# Substitutions in a nanobody against a winged helix-turn-helix protein

The target is a winged helix-turn-helix domain-containing protein from Bacteroidales.

Target sequence: MVRLSINDKAYRIWQLLIDEKCMSVQGIAAHTYYEKEHVLLSLGWLIRENLVVLHDDDGVLLAELVTPISEKYY

Starting nanobody, numbered sequentially along the chain: DVQLQASGGGSVQAGGSLRLSCVASQNLSDRDLMGWYRQVPGSQRERVALIWGDLTAYAGSVEGRFTISRDNAKNSIYLQMNNLKPEDSAVYYCRAAVDGEYWGQGTQVTVSS

Predicted starting complex, target first:
């Protein structure tokens, strides 16, 4: 039983936000090709982890990277 | 369910070093978020470091002094703590976020002046 791989999707969305800093939910879906529902579930997971915050900007949901984040990658 | 076993705590003089270890009971993926947290009695548990695939992040208070690492062959993560300060004294917990949330038991770190 594996219908949702939330860790995989959340990881990729977080990588994207490291580069972009802030994106709309629609923009994330367009870039990743994930269904909007899966983007929202992954963002919920990231919010619980305090890695992302959501803003409501006149009905547009924007996901923003929580800063500062270490830039070291090994 | 994942079980986590933390070890490596102890007492050390300011300026000293310690290495914490956390072993998981089953294979963990690079896609599983792992981290170290710490708590002083009466305060909220705070995130000290996380590791997720090739990505790491640190609390500002420990950046440059602490290093998180992962050894997938040993199902383990580590926290190398250098240049320890009395304010680093706390109970340290390892955490894995897979589908659920899993915590190790704490390991006490005490840094004396």
């Amino acid at each position: 039983m594996v219908r949702l791989s939330i860790n995989d999707k959340a990881y990729r969305i977080w990588q994207l936000l490291i580069d972009e800093k802030c994106m709309s939910v629609q923009g994330i879906a367009a870039h990743t090709y994930y269904e909007k529902e899966h983007v929202l579930l992954s963002l919920g997971w990231l919010i619980r982890e305090n890695l992302v915050v959501l803003h409501d900007d006149d009905g547009v949901l924007l996901a923003e990277l929580v800063t500062p984040i270490s830039e070291k990658y090994y | 369910d994942v079980q986590l076993q933390a070890s490596g705590g102890g007492s050390v003089q300011a300026g000293g070093s310690l290495r914490l270890s956390c072993v998981a009971s089953q294979n963990l993926s690079d896609r599983d978020l792992m981290g170290w947290y710490r708590q002083v009695p009466g305060s909220q548990r705070e995130r000290v470091a996380l590791i997720w695939g090739d990505l790491t992040a640190y609390a500002g208070s420990v950046e440059g002094r602490f290093t998180i690492s992962r050894d997938n062959a040993k199902n383990s993560i580590y926290l190398q703590m250098n240049n320890l300060k009395p304010e680093d004294s706390a109970v340290y917990y390892c955490r894995a976020a897979v589908d659920g949330e899993y915590w190790g038991q704490g390991t006490q770190v005490t840094v004396s002046s």

All structures and binding effects here come from computation rather than experiment.

## Round 1: R31Y and L50Q

In the starting design, the first template, binder R31 in CDR1 forms a salt bridge with target D8, rests against Y11 and lies near the like-charged R12. Binder L50 in CDR2 touches target W14.

The R31Y/L50Q variant is predicted to bind more loosely than the template and is dropped. It cannot be placed reliably on the target, and the effects of the two substitutions cannot be separated.

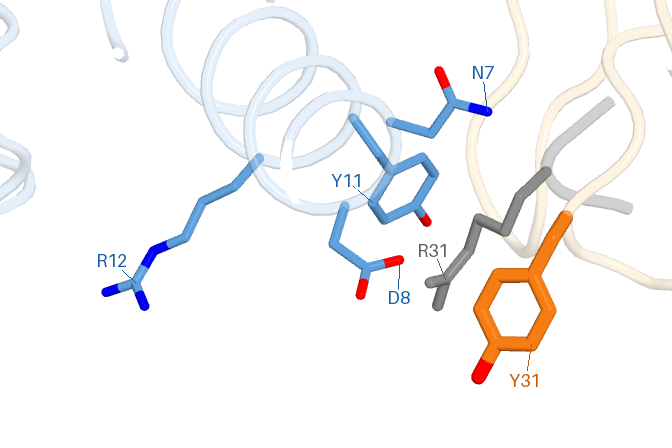
R31Y near target D8, Y11 and R12, with the old side chain gray, the new one orange and target residues blue. Each close-up shows one of several predicted models, with close polar atoms joined by dashes; only those that persist from model to model count as bonds in the text.

## Round 2: W52Y

Binder W52 in CDR2 nestles among target A10, Y11, W14, W45, L46 and L51.

With W52Y, the binder is expected to grip the target worse, so tryptophan stays. The new contacts are uncertain, but a smaller ring tipped with a polar hydroxyl may suit this hydrophobic patch poorly.

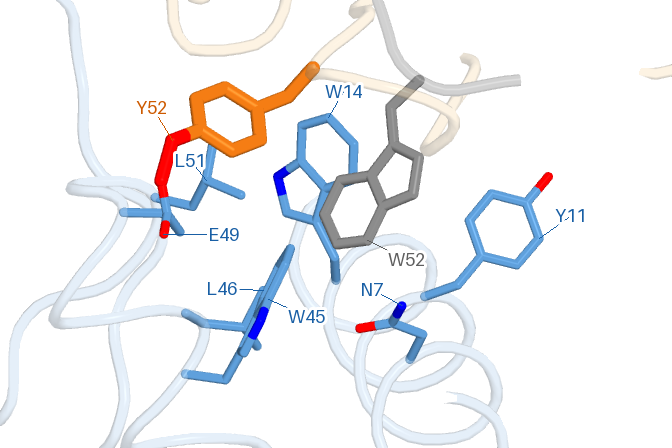
W52Y among target Y11, W14, W45, L46 and L51.

## Round 3: L50Y

L50Y puts an aromatic ring where the binder's leucine meets target W14.

Predicted binding stays put, and the template keeps leucine. No dependable model of the complex shows what the tyrosine touches.

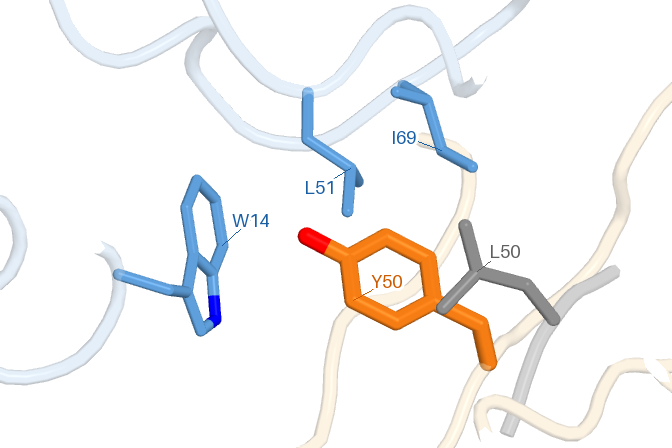
L50Y beside target W14, L51 and I69.

## Round 4: L33I

Binder L33 in CDR1 lies against target W45 and E49.

Modelling L33I suggests essentially unchanged binding, and it is not adopted. Isoleucine keeps only the E49 contact, while binder A97 and V98 lose their contacts with target W45 and N7. Binder R31 is no longer close to target R12, and the reduced repulsion may offset those losses.

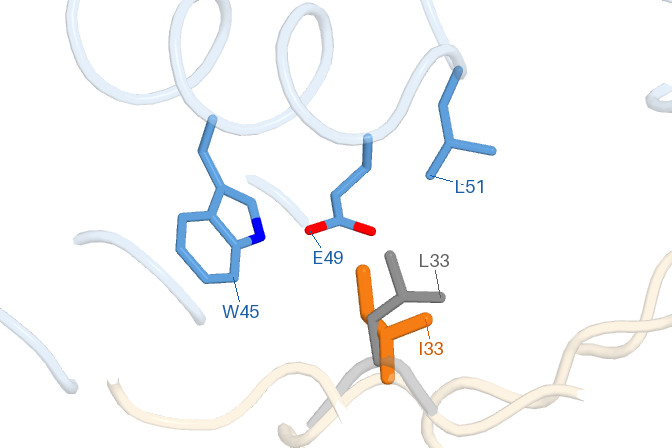
L33I beside target W45, E49 and L51.

## Round 5: W52R and D54V

These CDR2 substitutions replace W52, seated in the target's hydrophobic patch, and D54, which only grazes target Y11 and Y74.

The variant is predicted to be a looser binder and is set aside. Its placement is uncertain. Putting a charge among nonpolar side chains is a plausible cost, although D54V may contribute.

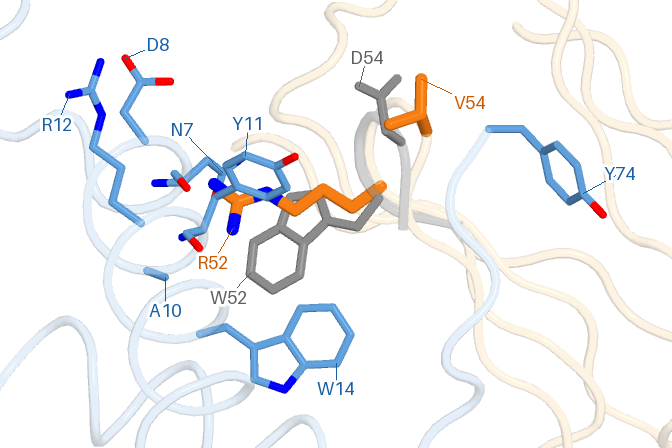
W52R and D54V, overlaid on the template's pose, near target Y11, W14 and Y74.

## Round 6: R31Y, W52F and D54S

This round alters the binder's salt bridge from R31 to target D8, the large ring of W52 in the hydrophobic patch, and the peripheral D54.

With all three substitutions, the modelled grip is about the same, and the template stands. Binder Y31 lies against target N7, D8 and Y11, with a backbone hydrogen bond to N7. Binder F52 keeps target A10, Y11, W14 and W45 but misses L46 and L51, while binder S54 makes little contact. A wholly nonpolar ring may be tolerated better than tyrosine at position 52, though the other substitutions could be compensating.

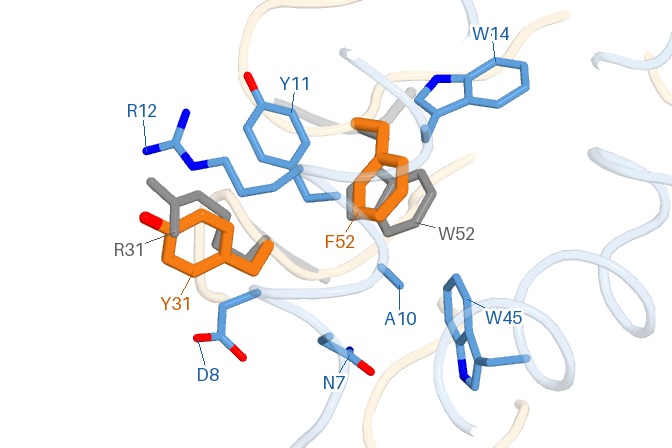
W52F and R31Y near target N7, D8, Y11, W14 and W45.

## Round 7: D32N

Binder D32 in CDR1 forms a hydrogen bond with target N7. D32N removes the charge while preserving size.

Computed binding holds steady, and aspartate remains. Asparagine only brushes N7, but binder R31 also leaves the vicinity of target R12, so less repulsion may balance the lost bond.

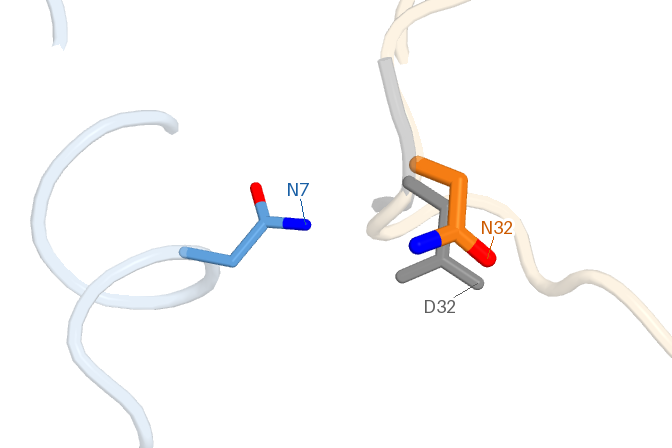
D32N beside target N7.

## Round 8: R31K and L33A

Two CDR1 side chains become smaller: R31, which pairs with target D8, and L33, which touches target W45 and E49.

The calculation suggests poorer binding, so neither is kept. No trustworthy pose emerges. Alanine may leave a gap beside target W45, or lysine may fail to reproduce arginine's contacts.

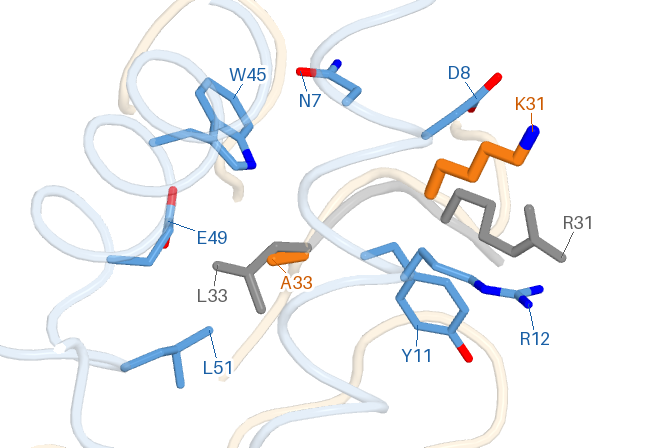
R31K and L33A near target D8, Y11, W45 and E49.

## Round 9: G53A and D54E

In CDR2, G53 skims target Y11, and binder D54 skims target Y11 and Y74.

The G53A/D54E variant is predicted to be on par with the template, which is retained. The alanine rests on target Y11, and the longer glutamate forms hydrogen bonds with Y11 and Q15. These gains may be cancelled by the loss of the backbone bond from binder V98 to target N7.

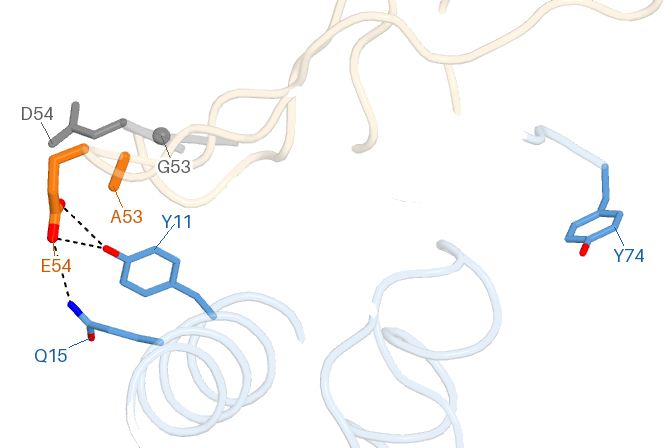
D54E and G53A near target Y11, Q15 and Y74.

## Round 10: A97V and V98I

Both substitutions enlarge CDR3 side chains. Binder A97 touches target W45, and the backbone of binder V98 bonds to target N7.

With A97V and V98I, the binder is predicted to grip far better, and it becomes the template. Yet V97 only grazes target W45, and I98 only grazes target R3 and N7. The nanobody shifts, bringing its framework residues Y37 and R47 against target Y73 and I69, respectively, though also placing its E46 near the like-charged target E71. The benefit may come from this repositioning, and neither substitution can be credited alone.

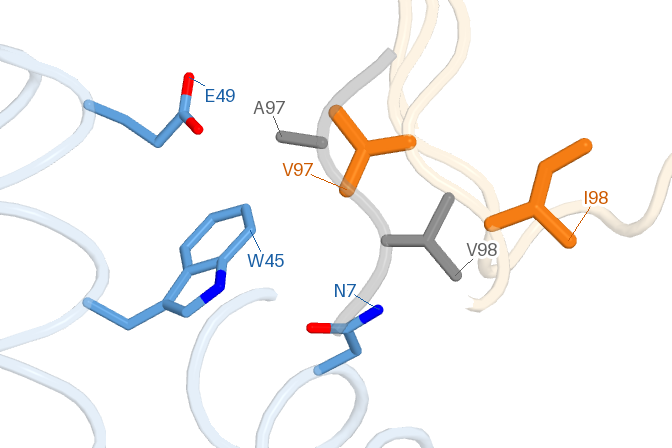
A97V and V98I near target N7, W45 and E49.

## Round 11: G53K, L55F and D99R

Binder L55 in CDR2 now sits against target Y11, W14, Q15 and I18. Binder G53 lightly touches target Y11, and D99 in CDR3 lightly touches target R3.

Predicted binding falls sharply, and the variant is discarded. Without a reliable pose, the cause stays open. Arginine could repel target R3, or the added bulk could crowd CDR2.

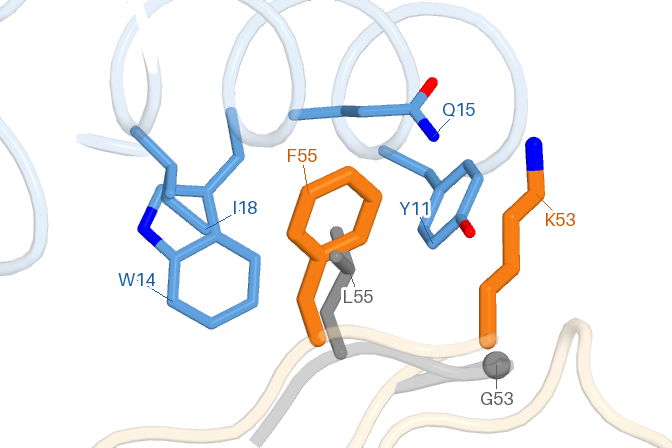
L55F and G53K, overlaid on the template's pose, near target Y11, W14, Q15 and I18.

## Round 12: I98L

I98L moves the branch point of a binder side chain that has only glancing contact with target R3 and N7.

Modelling suggests about the same binding, so isoleucine stays. The leucine's backbone bonds to target R3, while binder R31 loses its packing against target D8. The exact shape of this aliphatic side chain seems to matter little.

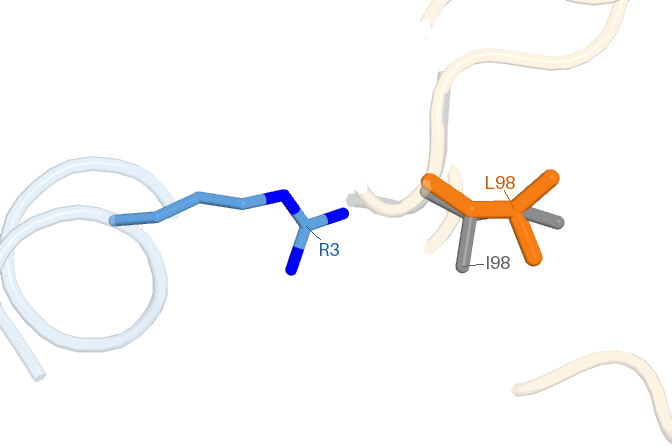
I98L beside target R3.

## Round 13: L50W, L55Y and I98Q

In the template, binder L50 touches target L51 and I69, and binder L55 lies along target Y11, W14, Q15 and I18. Binder I98 sits at the fringe, near target R3 and N7.

This variant is predicted to bind more tightly and becomes the template. Its W50 reaches target W14, L51 and Y73, its Y55 keeps the leucine's partners, and the backbone of its Q98 bonds to target W45. The pose shifts again: binder D32 and the R31 backbone bond to target N7, and binder R47 forms a salt bridge with target E71. The contact between binder Y37 and target Y73 is lost. Larger aromatics plausibly fill this surface better, but the three substitutions share the result.

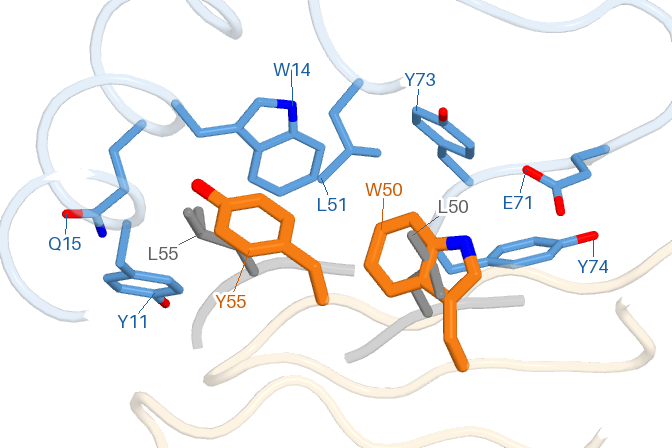
L55Y and L50W near target Y11, W14, Q15, L51 and Y73.

## Round 14: Y55L

Y55L restores the binder's original leucine where tyrosine covers target Y11, W14, Q15 and I18.

With this reversion, the expected grip is far worse, and tyrosine is retained. The variant has no well-defined pose, but the single substitution shows that this template depends on Y55. Because leucine serves in earlier templates, the need for a broad ring probably arises with W50, Q98 or the shifted pose.

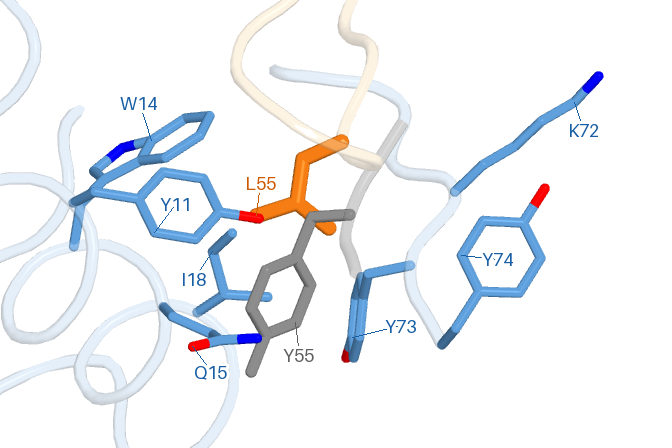
Y55L beside target Y11, W14, Q15 and I18.

## Round 15: D99Q

Binder D99 now forms a salt bridge with target R3. D99Q replaces it with a longer, neutral amide.

Computed binding goes up, and the variant becomes the template. Glutamine lies against target R3 and I6 and forms a hydrogen bond with the backbone of target L4, while its own backbone bonds to target R48. These contacts apparently outweigh the salt bridge, a kind of interaction that often contributes little when exposed to water.

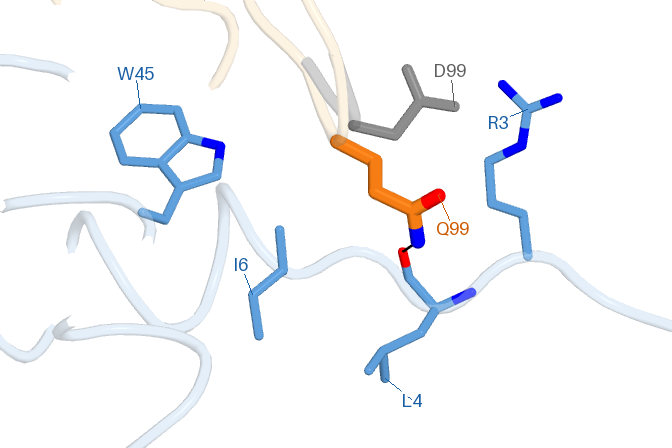
D99Q near target R3, L4, I6 and W45.

## Round 16: Y55V, A59H and Q99D

Binder Y55 covers the target helix from Y11 to I18, and binder A59 just reaches target S70 and E71. Binder Q99 engages target R3, L4, I6 and R48.

The calculation suggests far poorer binding, and the template is unchanged. No convincing pose is found. Giving up both Y55 and Q99 is a likely cause, in line with rounds 14 and 15, while the effect of A59H is unknown.

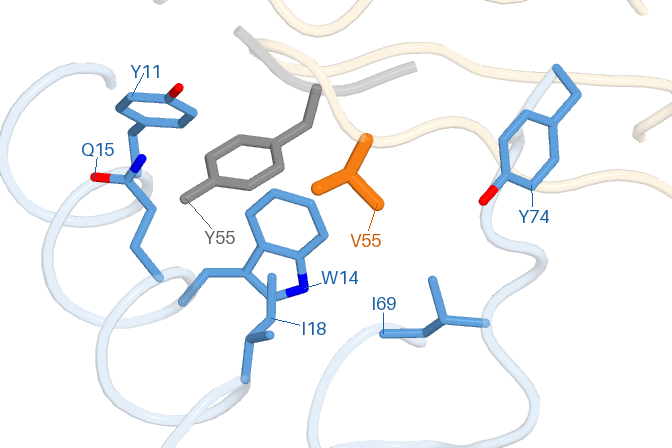
Y55V beside target Y11, W14, Q15 and I18.

## Round 17: W50F and T56K

Binder W50 touches target W14, L51 and Y73 and forms a hydrogen bond with E71. Binder T56, also in CDR2, pairs backbone to backbone with target Y74.

The W50F/T56K variant is predicted to be looser and is not carried forward. Phenylalanine keeps target W14 and L51 and adds T67, but loses Y73 and the bond to E71. Lysine takes target E71 as both backbone partner and salt-bridge partner, while binder R47 loses its bridge to it. Either the smaller ring or the altered pairing with the target's terminal strand could account for the decline.

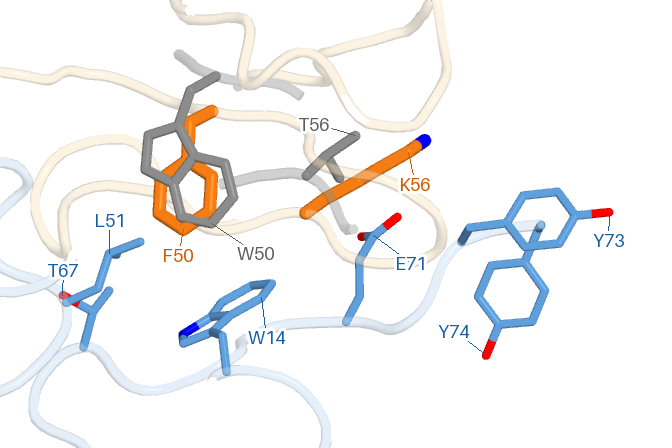
W50F and T56K near target W14, L51, E71, Y73 and Y74.

## Round 18: D32N

D32N is now made in the current template, where binder D32 again bonds to target N7.

With D32N, this binder is predicted to grip far worse, so aspartate stays. Asparagine scarcely reaches N7, and the backbone of binder R31 loses its bond there too. Binder V97 loses its packing against target E49, and binder Q98 its bond to target W45. The same substitution is neutral in round 7, which suggests that D32 now supports a wider network of contacts.

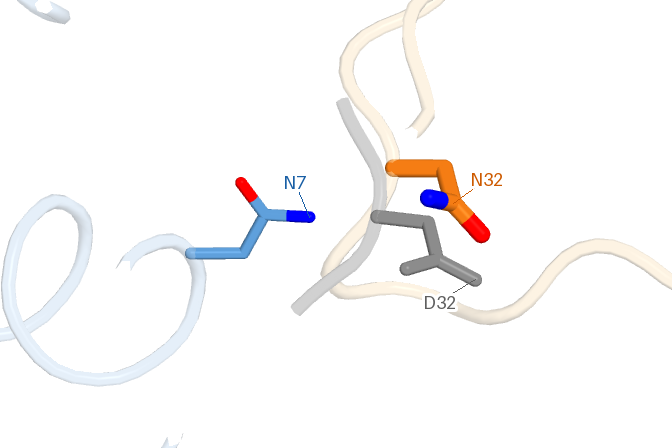
D32N next to target N7.

## The final design

The best design is the template from round 15, predicted to bind far better than the start, with moderate confidence in its modelled interface. Relative to the start it carries L50W, L55Y, A97V, V98Q and D99Q.

Final sequence: DVQLQASGGGSVQAGGSLRLSCVASQNLSDRDLMGWYRQVPGSQRERVAWIWGDYTAYAGSVEGRFTISRDNAKNSIYLQMNNLKPEDSAVYYCRAVQQGEYWGQGTQVTVSS

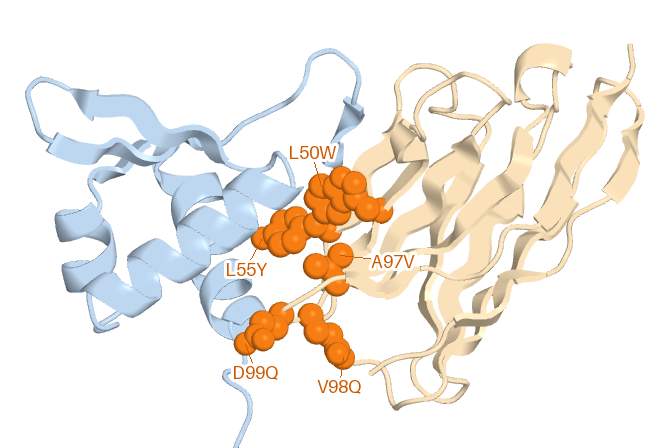
The final complex, with the target pale blue, the binder pale orange and side chains that differ from the start as orange spheres.

## What this target wants from a binder

The predictions favor an aromatic core in CDR2: W52 in the patch around target W14 and W45, W50 against target W14, L51 and Y73, and Y55 along the target helix from Y11 to I18. Beside this core, the backbones of binder T56, Y58 and G60 pair with target Y74, K72 and S70.

At the edges they favor specific polar contacts: aspartate at binder position 32 for target N7, and glutamine at 99 for the target's N-terminal segment. Binder R47 and R95 form salt bridges with target E71 and E49, though neither is tested by substitution. Valine at binder position 97 and glutamine at 98 belong to favored combinations, while position 33 accepts leucine or isoleucine.

In the later templates, the predictions argue against a smaller aliphatic residue at 55, asparagine at 32 and aspartate at 99. Tyrosine at 52 is disfavored in the starting design, and variants that add positive charge to CDR2 at 52, 53 or 56 all fare worse, although each carries other substitutions. A substitution tolerated in one pose needs checking again once the binder has moved.